# Mutations in an antibody Fv against a Kangiellaceae DUF4288 protein

The target was a DUF4288 domain-containing protein from Kangiellaceae.

Target sequence: MKVFVIETHLLGGEQDHGVFECQENAQKYIEQNDSLHGSPEVLQLTVIGHIEQIGVVYAASSYDAEQDLLFFESVYGNRDDAQQAAGANGLVLRRKIIKKSDF

Starting Fv, numbered sequentially along each chain: VH: QVQLQESGPGLVKPSETLSLTCTVSGYSISGYYVWGWIRQPPGKGLEWIGSIDHSGRTYYNPSLKTRVTISVDTSKNQFSLKLSSVTAADTAVYYCARGLLISENGFTPKHPLFYIWGQGTMVTVSS VL: QSALTQPPSASGSPGQSVTISCTGTSSDIGGYDLVSWYQQHPGKAPKLMIYEVDSRMSGVPDRFSGSKSGNTASLTVSGLQAEDEADYYCSSGADGSTLVFGGGTKLTVL

Co-folded model of the target and the binder:
């Protein structure tokens, strides 16, 4: 399954701009949201692993102890795969996919 | 490793302004995270005072909003709390904290999630 | 802003389970899946244990679990151990991009 996220290219990354079903709506979000920092662009991702619940994905970020930063890894279909990717001291966020009809 | 350290006067007179500084080491305060102040009166619960995000936007507890200013000094890697017109009710341990802004589905509004805390500093408001 | 309502105390014997409630309104717990739980030992800063209702921070044992129904969130501590004796605070995201805390619950392990 393919989803679309917003990449801002900030060190440590922004962690919560949403997960979109379609590219056009992610692009509209960038255009309508003047408060985005960095150089925002739409990134296409394949949802990794078994999808536990339709319309829900898990965004995982791993922790780099030397930099004391969280780094976004990917989106996962289930909490266990996301938690494994996040590892120790990482972060897993549950995200409802923003549907095409929600715009 | 990121460390947060509160500093400021431990004693403040009634009607004066409480002023605290949080010094951040091991990470640039102008980076990604959100920075907040939380207080705890002796023997009582936690109360969120306010936050400042990486873009300089401030969010304040509505019950304190008229008396609170949170600001950043990037040159010193510090953020600060000013609470005006204090009374004995403002006696508390004051914590600074680092967090992330999160939301239910990635849309605004976003809310702070504080996961790194300073050790706290006691401020007493007394004559 | 109104504080979230928690029982002032809770207790259990080692190995038992205890559930701590946290009640708010549709403007906070009922309106957002942004409940967190903090543990605070005497003289220490709060430690984030659970966020997004039921997500455990890394290093938090799975005997700590969170849930919510309507305007009430719950923290369940199973298999109680002596080190679980602490104060526990809930918090929730609330309307206007704000954060509210509960009044706290002192958990005693008998």
């Amino acid at each position: 399954m393919k989803v679309f996220v917003i990449e801002t290219h900030l060190l440590g990354g922004e962690q919560d701009h949403g997960v979109f079903e379609c590219q056009e709506n992610a692009q509209k979000y960038i255009e309508q949201n003047d408060s985005l920092h960095g150089s925002p662009e739409v990134l296409q991702l394949t949802v990794i692993g078994h999808i536990e619940q339709i319309g829900v994905v898990y965004a995982a970020s791993s922790y780099d102890a030397e930099q004391d930063l969280l780094f976004f890894e990917s989106v996962y279909g289930n909490r266990d795969d996301a938690q494994q990717a996040a590892g120790a001291n990482g972060l897993v966020l549950r995200r409802k996919i923003i549907k095409k009809s929600d715009f | 490793q990121v460390q947060l350290q509160e500093s400021g006067p431990g004693l403040v007179k009634p009607s004066e302004t409480l002023s605290l500084t949080c010094t951040v080491s091991g990470y640039s305060i102008s980076g990604y995270y959100v920075w907040g102040w939380i207080r705890q009166p002796p023997g009582k619960g936690l109360e969120w005072i306010g936050s400042i995000d990486h873009s300089g936007r401030t969010y304040y507890n509505p019950s304190l909003k008229t008396r609170v200013t949170i600001s950043v000094d990037t040159s010193k890697n510090q953020f600060s709390l000013k609470l005006s017109s204090v009374t004995a009710a403002d006696t508390a341990v004051y914590y600074c904290a680092r967090g992330l802004l999160i939301s239910e589905n990635g849309f605004t509004p976003k809310h702070p999630l504080f996961y790194i805390w300073g050790q706290g500093t006691m401020v007493t408001v007394s004559s | 802003q109104s504080a979230l309502t928690q029982p002032p105390s809770a207790s259990g014997s080692p190995g038992q389970s205890v559930t701590i409630s946290c009640t708010g309104t549709s403007s906070d717990i009922g309106g957002y899946d942004l409940v967190s739980w903090y543990q605070q030992h005497p003289g220490k800063a709060p430690k984030l244990m659970i966020y997004e209702v039921d997500s455990r921070m890394s290093g938090v044992p799975d005997r700590f679990s969170g849930s919510k129904s309507g305007n009430t969130a719950s923290l369940t501590v199973s298999g109680l151990q002596a080190e679980d004796e602490a104060d526990y605070y809930c918090s929730s995201g609330a309307d206007g991009s704000t954060l509210v805390f509960g009044g706290g619950t002192k958990l005693t392990v008998l």

All structures and binding effects described here were predicted by computation, and none was measured.

## Round 1: heavy p.Tyr33Ile

Heavy Tyr33, in CDR-H1, only grazed the target strand at Asp68, Leu69 and Leu70. The isoleucine variant ranked lower than the starting design, which remained the parent. Ile33 made no lasting contact, probably because its short, branched side chain lacked the ring's reach.

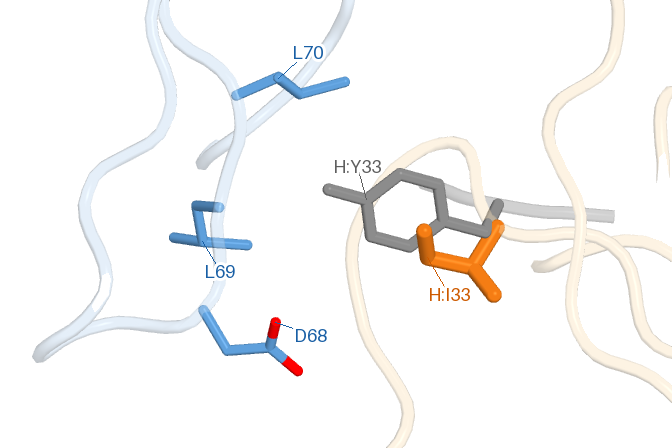
Heavy p.Tyr33Ile beside target Asp68, Leu69 and Leu70, with the old side chain gray, the new one orange and target residues blue. In every panel, a dashed line is a polar contact in that particular model; a bond that most other predictions lack is treated as absent in the text.

## Round 2: light p.Tyr51Trp

Light Tyr51, a framework residue, packed against target Leu91 and hydrogen-bonded to the backbone of Val92. Tryptophan was predicted to diminish binding sharply, and the parent stayed. The complex could not be modelled reliably. A larger ring without the hydroxyl may have been unable to meet this strand as tyrosine did.

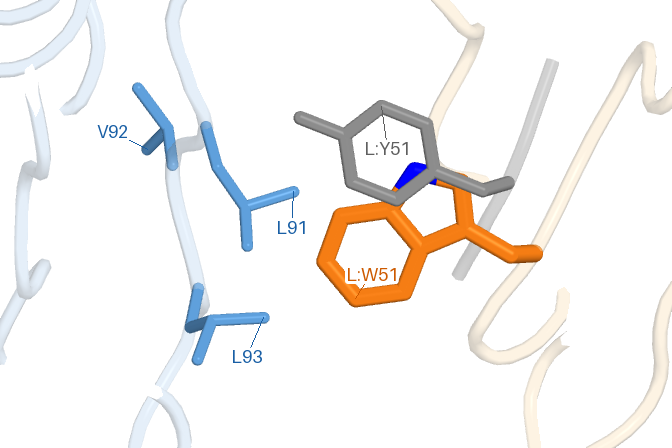
Light p.Tyr51Trp with target Leu91, Val92 and Leu93.

## Round 3: heavy p.Tyr32Asp and p.Leu100Arg

Heavy Tyr32 lay along target Gly13, Glu14 and Gln15, bonding to the Gln15 backbone, while heavy Leu100 in CDR-H3 rested on target Leu70 and Leu91. The calculation strongly disfavored the pair, which was dropped.

Asp32 touched target Leu10 and Gln15 without the hydrogen bond. Arg100 kept Leu70 and bonded to the Glu14 backbone, but left Leu91. Placing an acid near Glu14 or a charge among leucines could each have been costly.

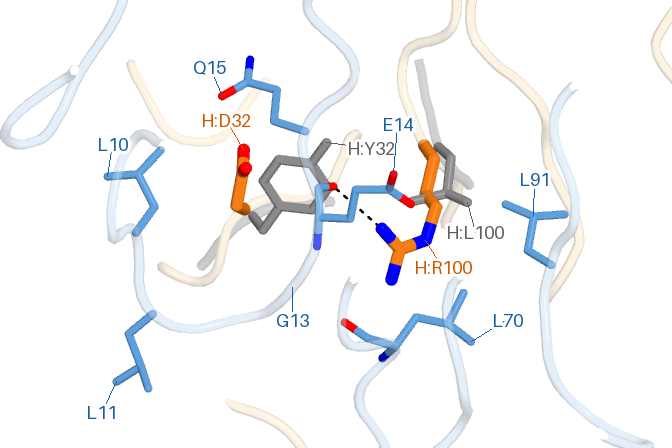
Heavy p.Tyr32Asp and p.Leu100Arg with target Leu10, Gly13, Glu14, Gln15, Leu70 and Leu91.

## Round 4: heavy p.Tyr27Met and p.Tyr33Trp

In CDR-H1, heavy Tyr27 leaned on target Leu69, and Tyr33 brushed the same strand. The double mutant ranked about level with the parent and did not replace it.

Met27 lay against target Gln67 and Asp68. Trp33 reached Tyr63, Asp68 and Leu70, hydrogen-bonding to the backbone and side chain of Asp68. A large ring seemed to fit at position 33, although any benefit may have been offset by losing Tyr27.

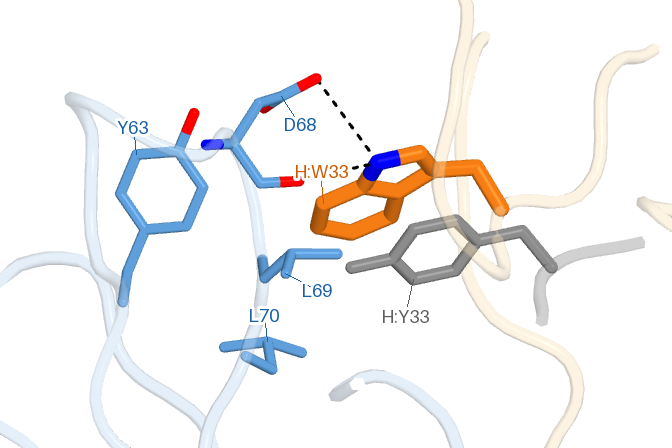
Heavy p.Tyr33Trp with target Tyr63, Asp68, Leu69 and Leu70.

## Round 5: heavy p.Ile102Arg and p.Phe107Leu, light p.Tyr51Arg

Heavy Ile102 covered target Leu93, and heavy Phe107 sat against Tyr29, Ile98 and Phe103. Light Tyr51 held target Leu91 and the Val92 backbone. This variant was predicted to bind far worse and was discarded. No dependable binding geometry emerged. Hydrophobic packing was presumably disturbed, and the arginines may have been unwelcome near the target's basic Arg94 and Arg95.

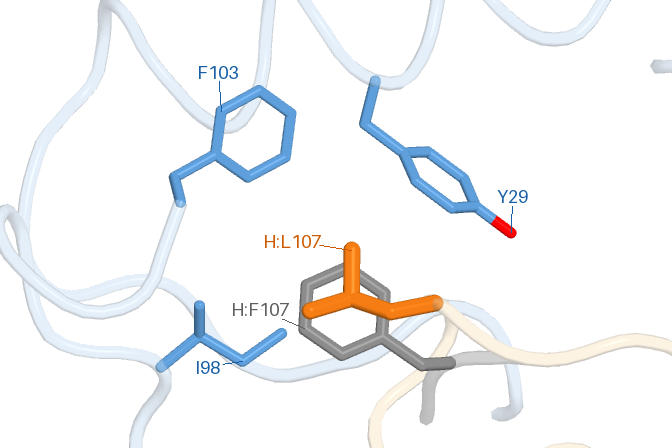
Heavy p.Phe107Leu with target Tyr29, Ile98 and Phe103.

## Round 6: heavy p.Gly106Pro, light p.Ser55Gly

Heavy Gly106, in CDR-H3, skimmed target Asp16, His17, Gly18 and Tyr29. Light Ser55, in CDR-L2, hydrogen-bonded to target Arg79. Together the mutations ranked higher, and this design became the parent.

Pro106 packed against target Gly18, Tyr29 and Ile98, while Gly55 hardly reached Arg79. Light Glu52 gained a salt bridge to Arg79, and heavy Glu104 paired its backbone with that of target Lys96, although hydrogen bonds to target Asp16 were lost. Proline plausibly added nonpolar surface and stiffened the loop, but neither mutation was tested alone.

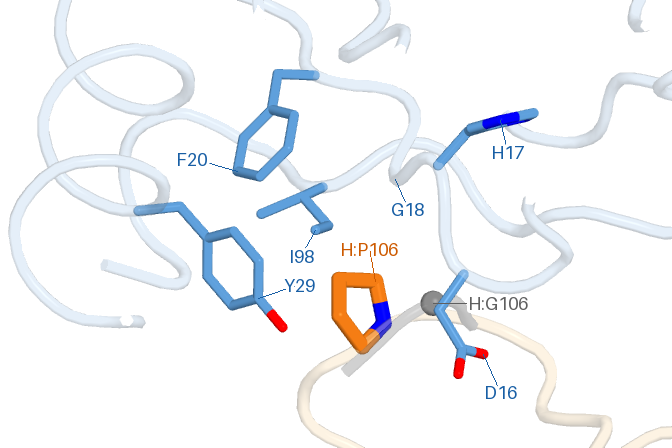
Heavy p.Gly106Pro with target Asp16, His17, Gly18, Tyr29 and Ile98.

## Round 7: heavy p.Arg98His and p.Phe107Trp, light p.Tyr51Met

Heavy Arg98 formed a salt bridge with target Asp68, and heavy Phe107 occupied the Tyr29, Ile98 and Phe103 patch. Light Tyr51 lay on target Leu91 and Val92, bonding to the latter's backbone. The variant was far inferior by the score, so the parent stood.

His98 lost touch with the target. Trp107 met Ile98 and Asp102 but left the aromatic residues, and Met51 shifted to Leu93 without a hydrogen bond. Any of these losses could have contributed.

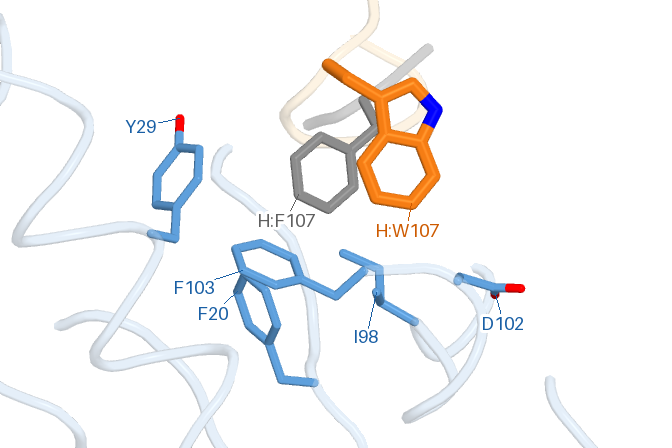
Heavy p.Phe107Trp with target Tyr29, Ile98, Asp102 and Phe103.

## Round 8: heavy p.Gly31Tyr and p.Tyr33Ser

Heavy Gly31 had no stable partner, whereas Tyr33 in this parent hydrogen-bonded to the backbone of target Asp68. The pair ranked much lower and was not kept.

Tyr31 found target Leu11, but Ser33 made no steady contact, and heavy Tyr27 and Arg98 also let go of Asp68. Serine was probably too short to support this cluster, though the added bulk at position 31 could also have displaced the loop.

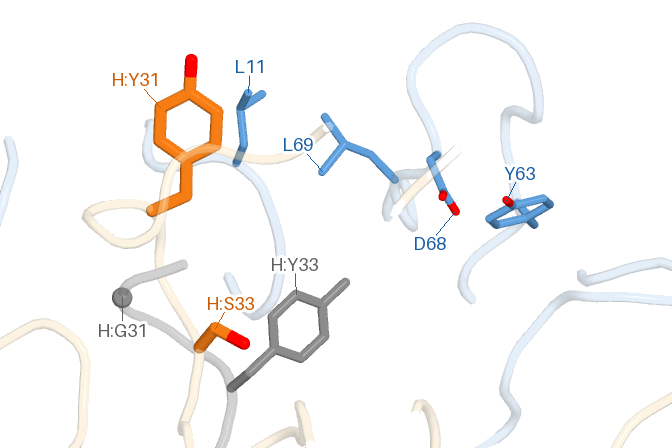
Heavy p.Gly31Tyr and p.Tyr33Ser with target Leu11, Tyr63, Asp68 and Leu69.

## Round 9: heavy p.Tyr33Asp and p.Pro106Ile, light p.Asp54Gly

Heavy Tyr33 bonded to the target Asp68 backbone, and heavy Pro106 nestled against Gly18, Tyr29 and Ile98. Light Asp54 made salt bridges with target Arg79 and Arg94. Predicted binding was greatly diminished, leaving the parent in place. The placement of the Fv was too uncertain to interpret. An acid near Asp68, a looser CDR-H3 and the missing salt bridges were all possible causes.

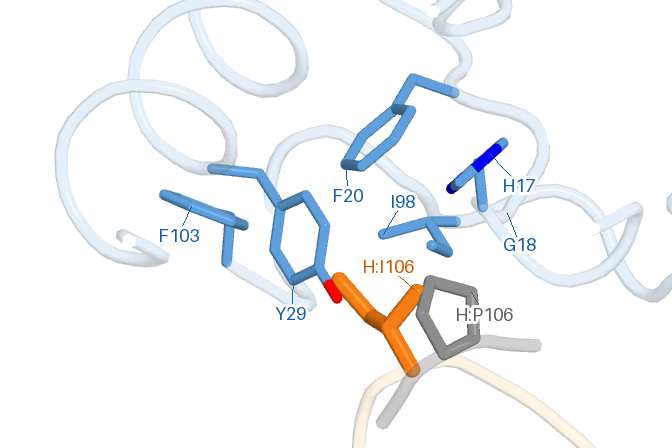
Heavy p.Pro106Ile with target His17, Gly18, Tyr29, Ile98 and Phe103.

## Round 10: heavy p.Glu104Asp, light p.Tyr51Arg and p.Ser58Thr

Heavy Glu104 engaged target Lys96 through packing, backbone pairing and a salt bridge. Light Tyr51 held target Leu91 and Val92, and light Ser58 bonded to the Asn89 backbone. The combination was heavily disfavored by the calculation and set aside.

The Fv shifted on the target. Thr58 kept its bond, but the shorter Asp104 lost Lys96, and Arg51 lay on Leu91 and Leu93, close to the like-charged Arg95. Heavy Leu100 and Ile102 also lost those leucines. Repulsion and reduced reach may both have unseated CDR-H3.

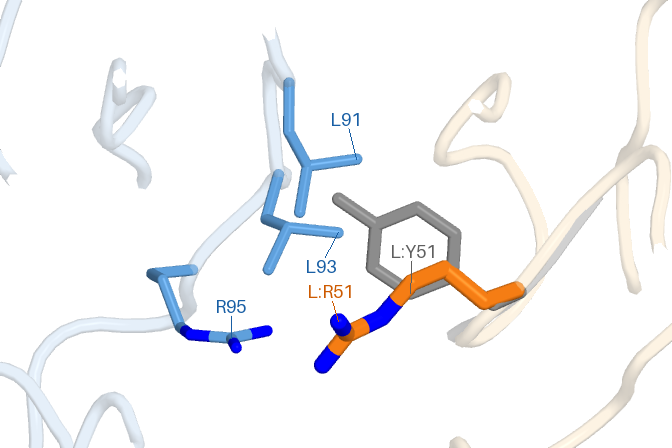
Light p.Tyr51Arg with target Leu91, Leu93 and Arg95, the old binder laid onto the new pose.

## Round 11: heavy p.Tyr32Arg and p.Val34Ile, light p.Leu34Phe

Heavy Tyr32 now rested on target Leu69. Neither heavy Val34 nor light Leu34, each in its chain's first CDR, made sustained target contact. This set was predicted to boost binding and became the parent.

Arg32 only grazed target Leu10, Gly12 and Gly13, Ile34 and Phe34 stayed clear of the target, and heavy Leu100 lost Leu91. These contacts did not explain the gain. Attraction toward target Glu14 or better packing within the Fv may have helped.

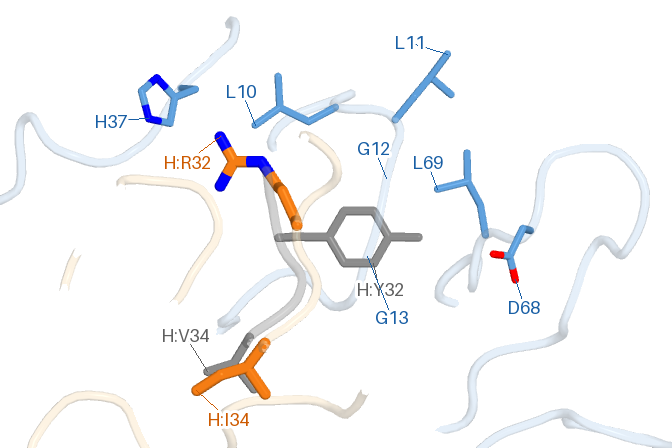
Heavy p.Tyr32Arg and p.Val34Ile with target Leu10, Gly12, Gly13, His37 and Leu69.

## Round 12: heavy p.Leu100Met and p.Leu101Phe, light p.Tyr51His

Heavy Leu100 touched target Glu14 in this parent, and Leu101 had no regular partner. Light Tyr51 still held target Leu91 and Val92. The variant ranked far below the parent and was dropped. It yielded no trustworthy model of the complex. Histidine may have fallen short of the Val92 backbone, but the CDR-H3 mutations could have shared the blame.

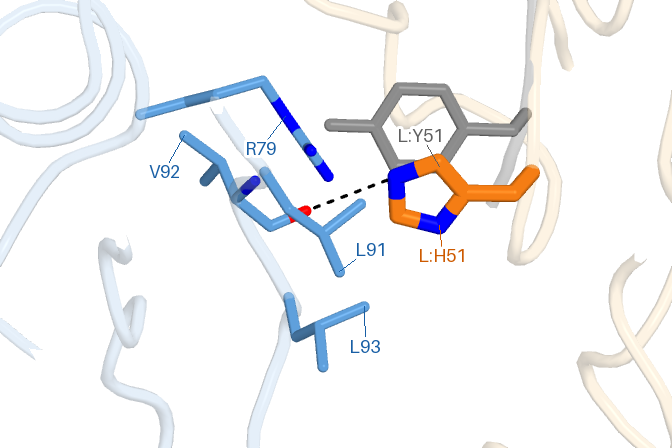
Light p.Tyr51His with target Arg79, Leu91, Val92 and Leu93.

## Round 13: heavy p.Tyr33Glu and p.Leu101Gln

Heavy Tyr33 bonded to the backbone of target Asp68, while Leu101 made no consistent contact. The double mutant was predicted to bind worse, and the parent was retained.

Neither new side chain engaged the target, and heavy Val2 and Arg98 lost Asp68. As with isoleucine and serine, removing the ring at position 33 may have been the problem, here possibly compounded by charge repulsion.

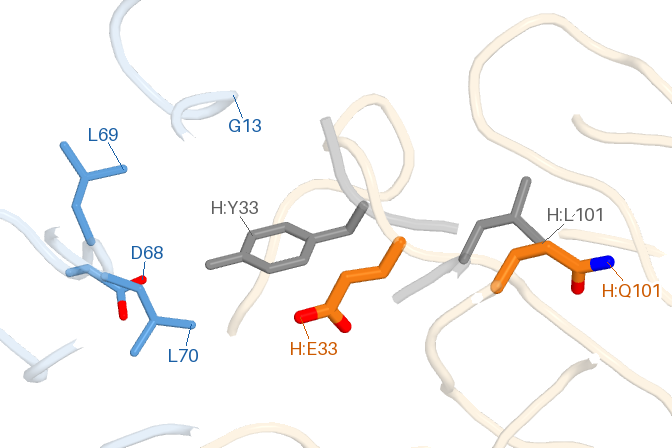
Heavy p.Tyr33Glu and p.Leu101Gln with target Gly13, Asp68, Leu69 and Leu70.

## Round 14: heavy p.Arg98Lys and p.Phe107Leu, light p.Glu52Asp

Heavy Arg98 paired with target Asp68, and heavy Phe107 contacted Tyr29, Ile98 and Phe103. Light Glu52 bridged to target Arg79, packed along Leu93 and Arg94, and bonded to the Arg94 backbone. By the score the variant was markedly inferior, and it was not carried forward.

Lys98 preserved the salt bridge, but Leu107 lost Tyr29 and Asp52 was left with only a glancing contact to Arg94. Keeping charge and hydrophobicity was apparently not enough when the side chains became smaller.

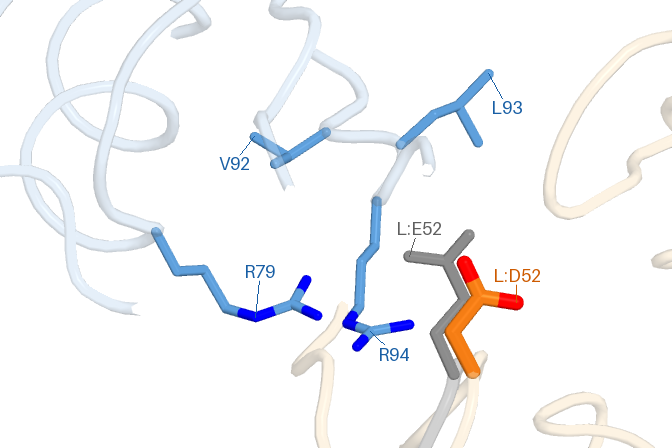
Light p.Glu52Asp with target Arg79, Val92, Leu93 and Arg94.

## Round 15: heavy p.Ser103Asp

Heavy Ser103, in CDR-H3, hydrogen-bonded to target Arg95 through its backbone. The calculation favored aspartate, and the mutation was kept. Asp103 preserved the backbone bond and added a salt bridge to Arg95. The gain belonged to this mutation alone and probably came from that charge pairing.

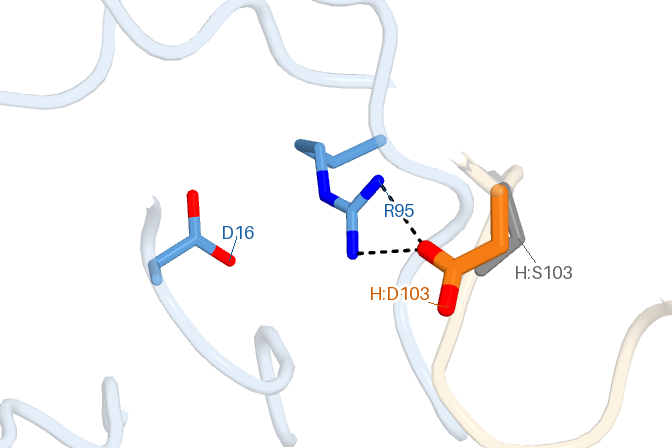
Heavy p.Ser103Asp with target Asp16 and Arg95.

## The resulting design

The best design overall came from round 15: VH: QVQLQESGPGLVKPSETLSLTCTVSGYSISGRYIWGWIRQPPGKGLEWIGSIDHSGRTYYNPSLKTRVTISVDTSKNQFSLKLSSVTAADTAVYYCARGLLIDENPFTPKHPLFYIWGQGTMVTVSS VL: QSALTQPPSASGSPGQSVTISCTGTSSDIGGYDFVSWYQQHPGKAPKLMIYEVDGRMSGVPDRFSGSKSGNTASLTVSGLQAEDEADYYCSSGADGSTLVFGGGTKLTVL

It carried heavy p.Tyr32Arg, p.Val34Ile, p.Ser103Asp and p.Gly106Pro, with light p.Leu34Phe and p.Ser55Gly. It ranked far higher than the start, and its interface was modelled with confidence. In this model heavy Arg32 formed a salt bridge with target Glu14 and a hydrogen bond with His37, and heavy Leu100 again touched Leu91.

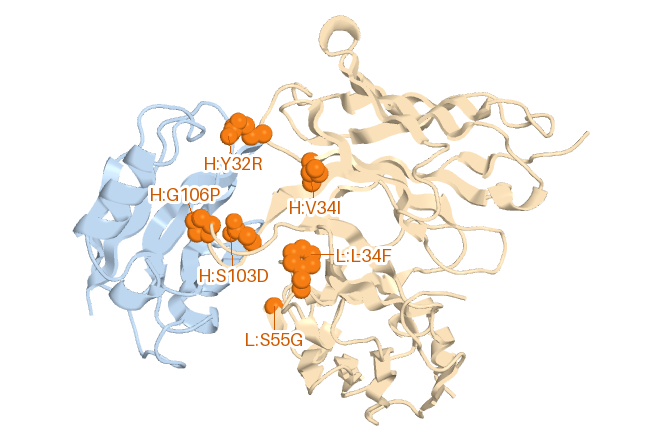
The whole final complex, with the target pale blue, the binder pale orange and side chains that differ from the start as orange spheres.

## What this target wants from a binder

The predictions favored a binder that followed the target strand from Leu91 to Lys96. Its basic side chains and nearby Arg79 were met by acids: light Glu52 and Asp54 at Arg79 and Arg94, heavy Asp103 at Arg95, and heavy Glu104 at Lys96. Its leucines were covered by heavy Leu100 and Ile102 and by light Tyr51, which also bonded to the Val92 backbone. Every variant lacking that tyrosine ranked far lower, although only tryptophan was tested alone.

The patch around target Tyr29, Ile98 and Phe103 suited the compact rings of heavy Pro106 and Phe107. Target Asp68 was best served by a positive charge at heavy 98 and a large aromatic at heavy 33, and arginine at heavy 32 complemented target Glu14.

The calculations argued against small, aliphatic or acidic residues at heavy 33, arginine at the positions covering the target's leucines, shortening either interface glutamate, and resizing heavy Phe107. Most of these warnings came from combined mutations, so they were less certain for any single position.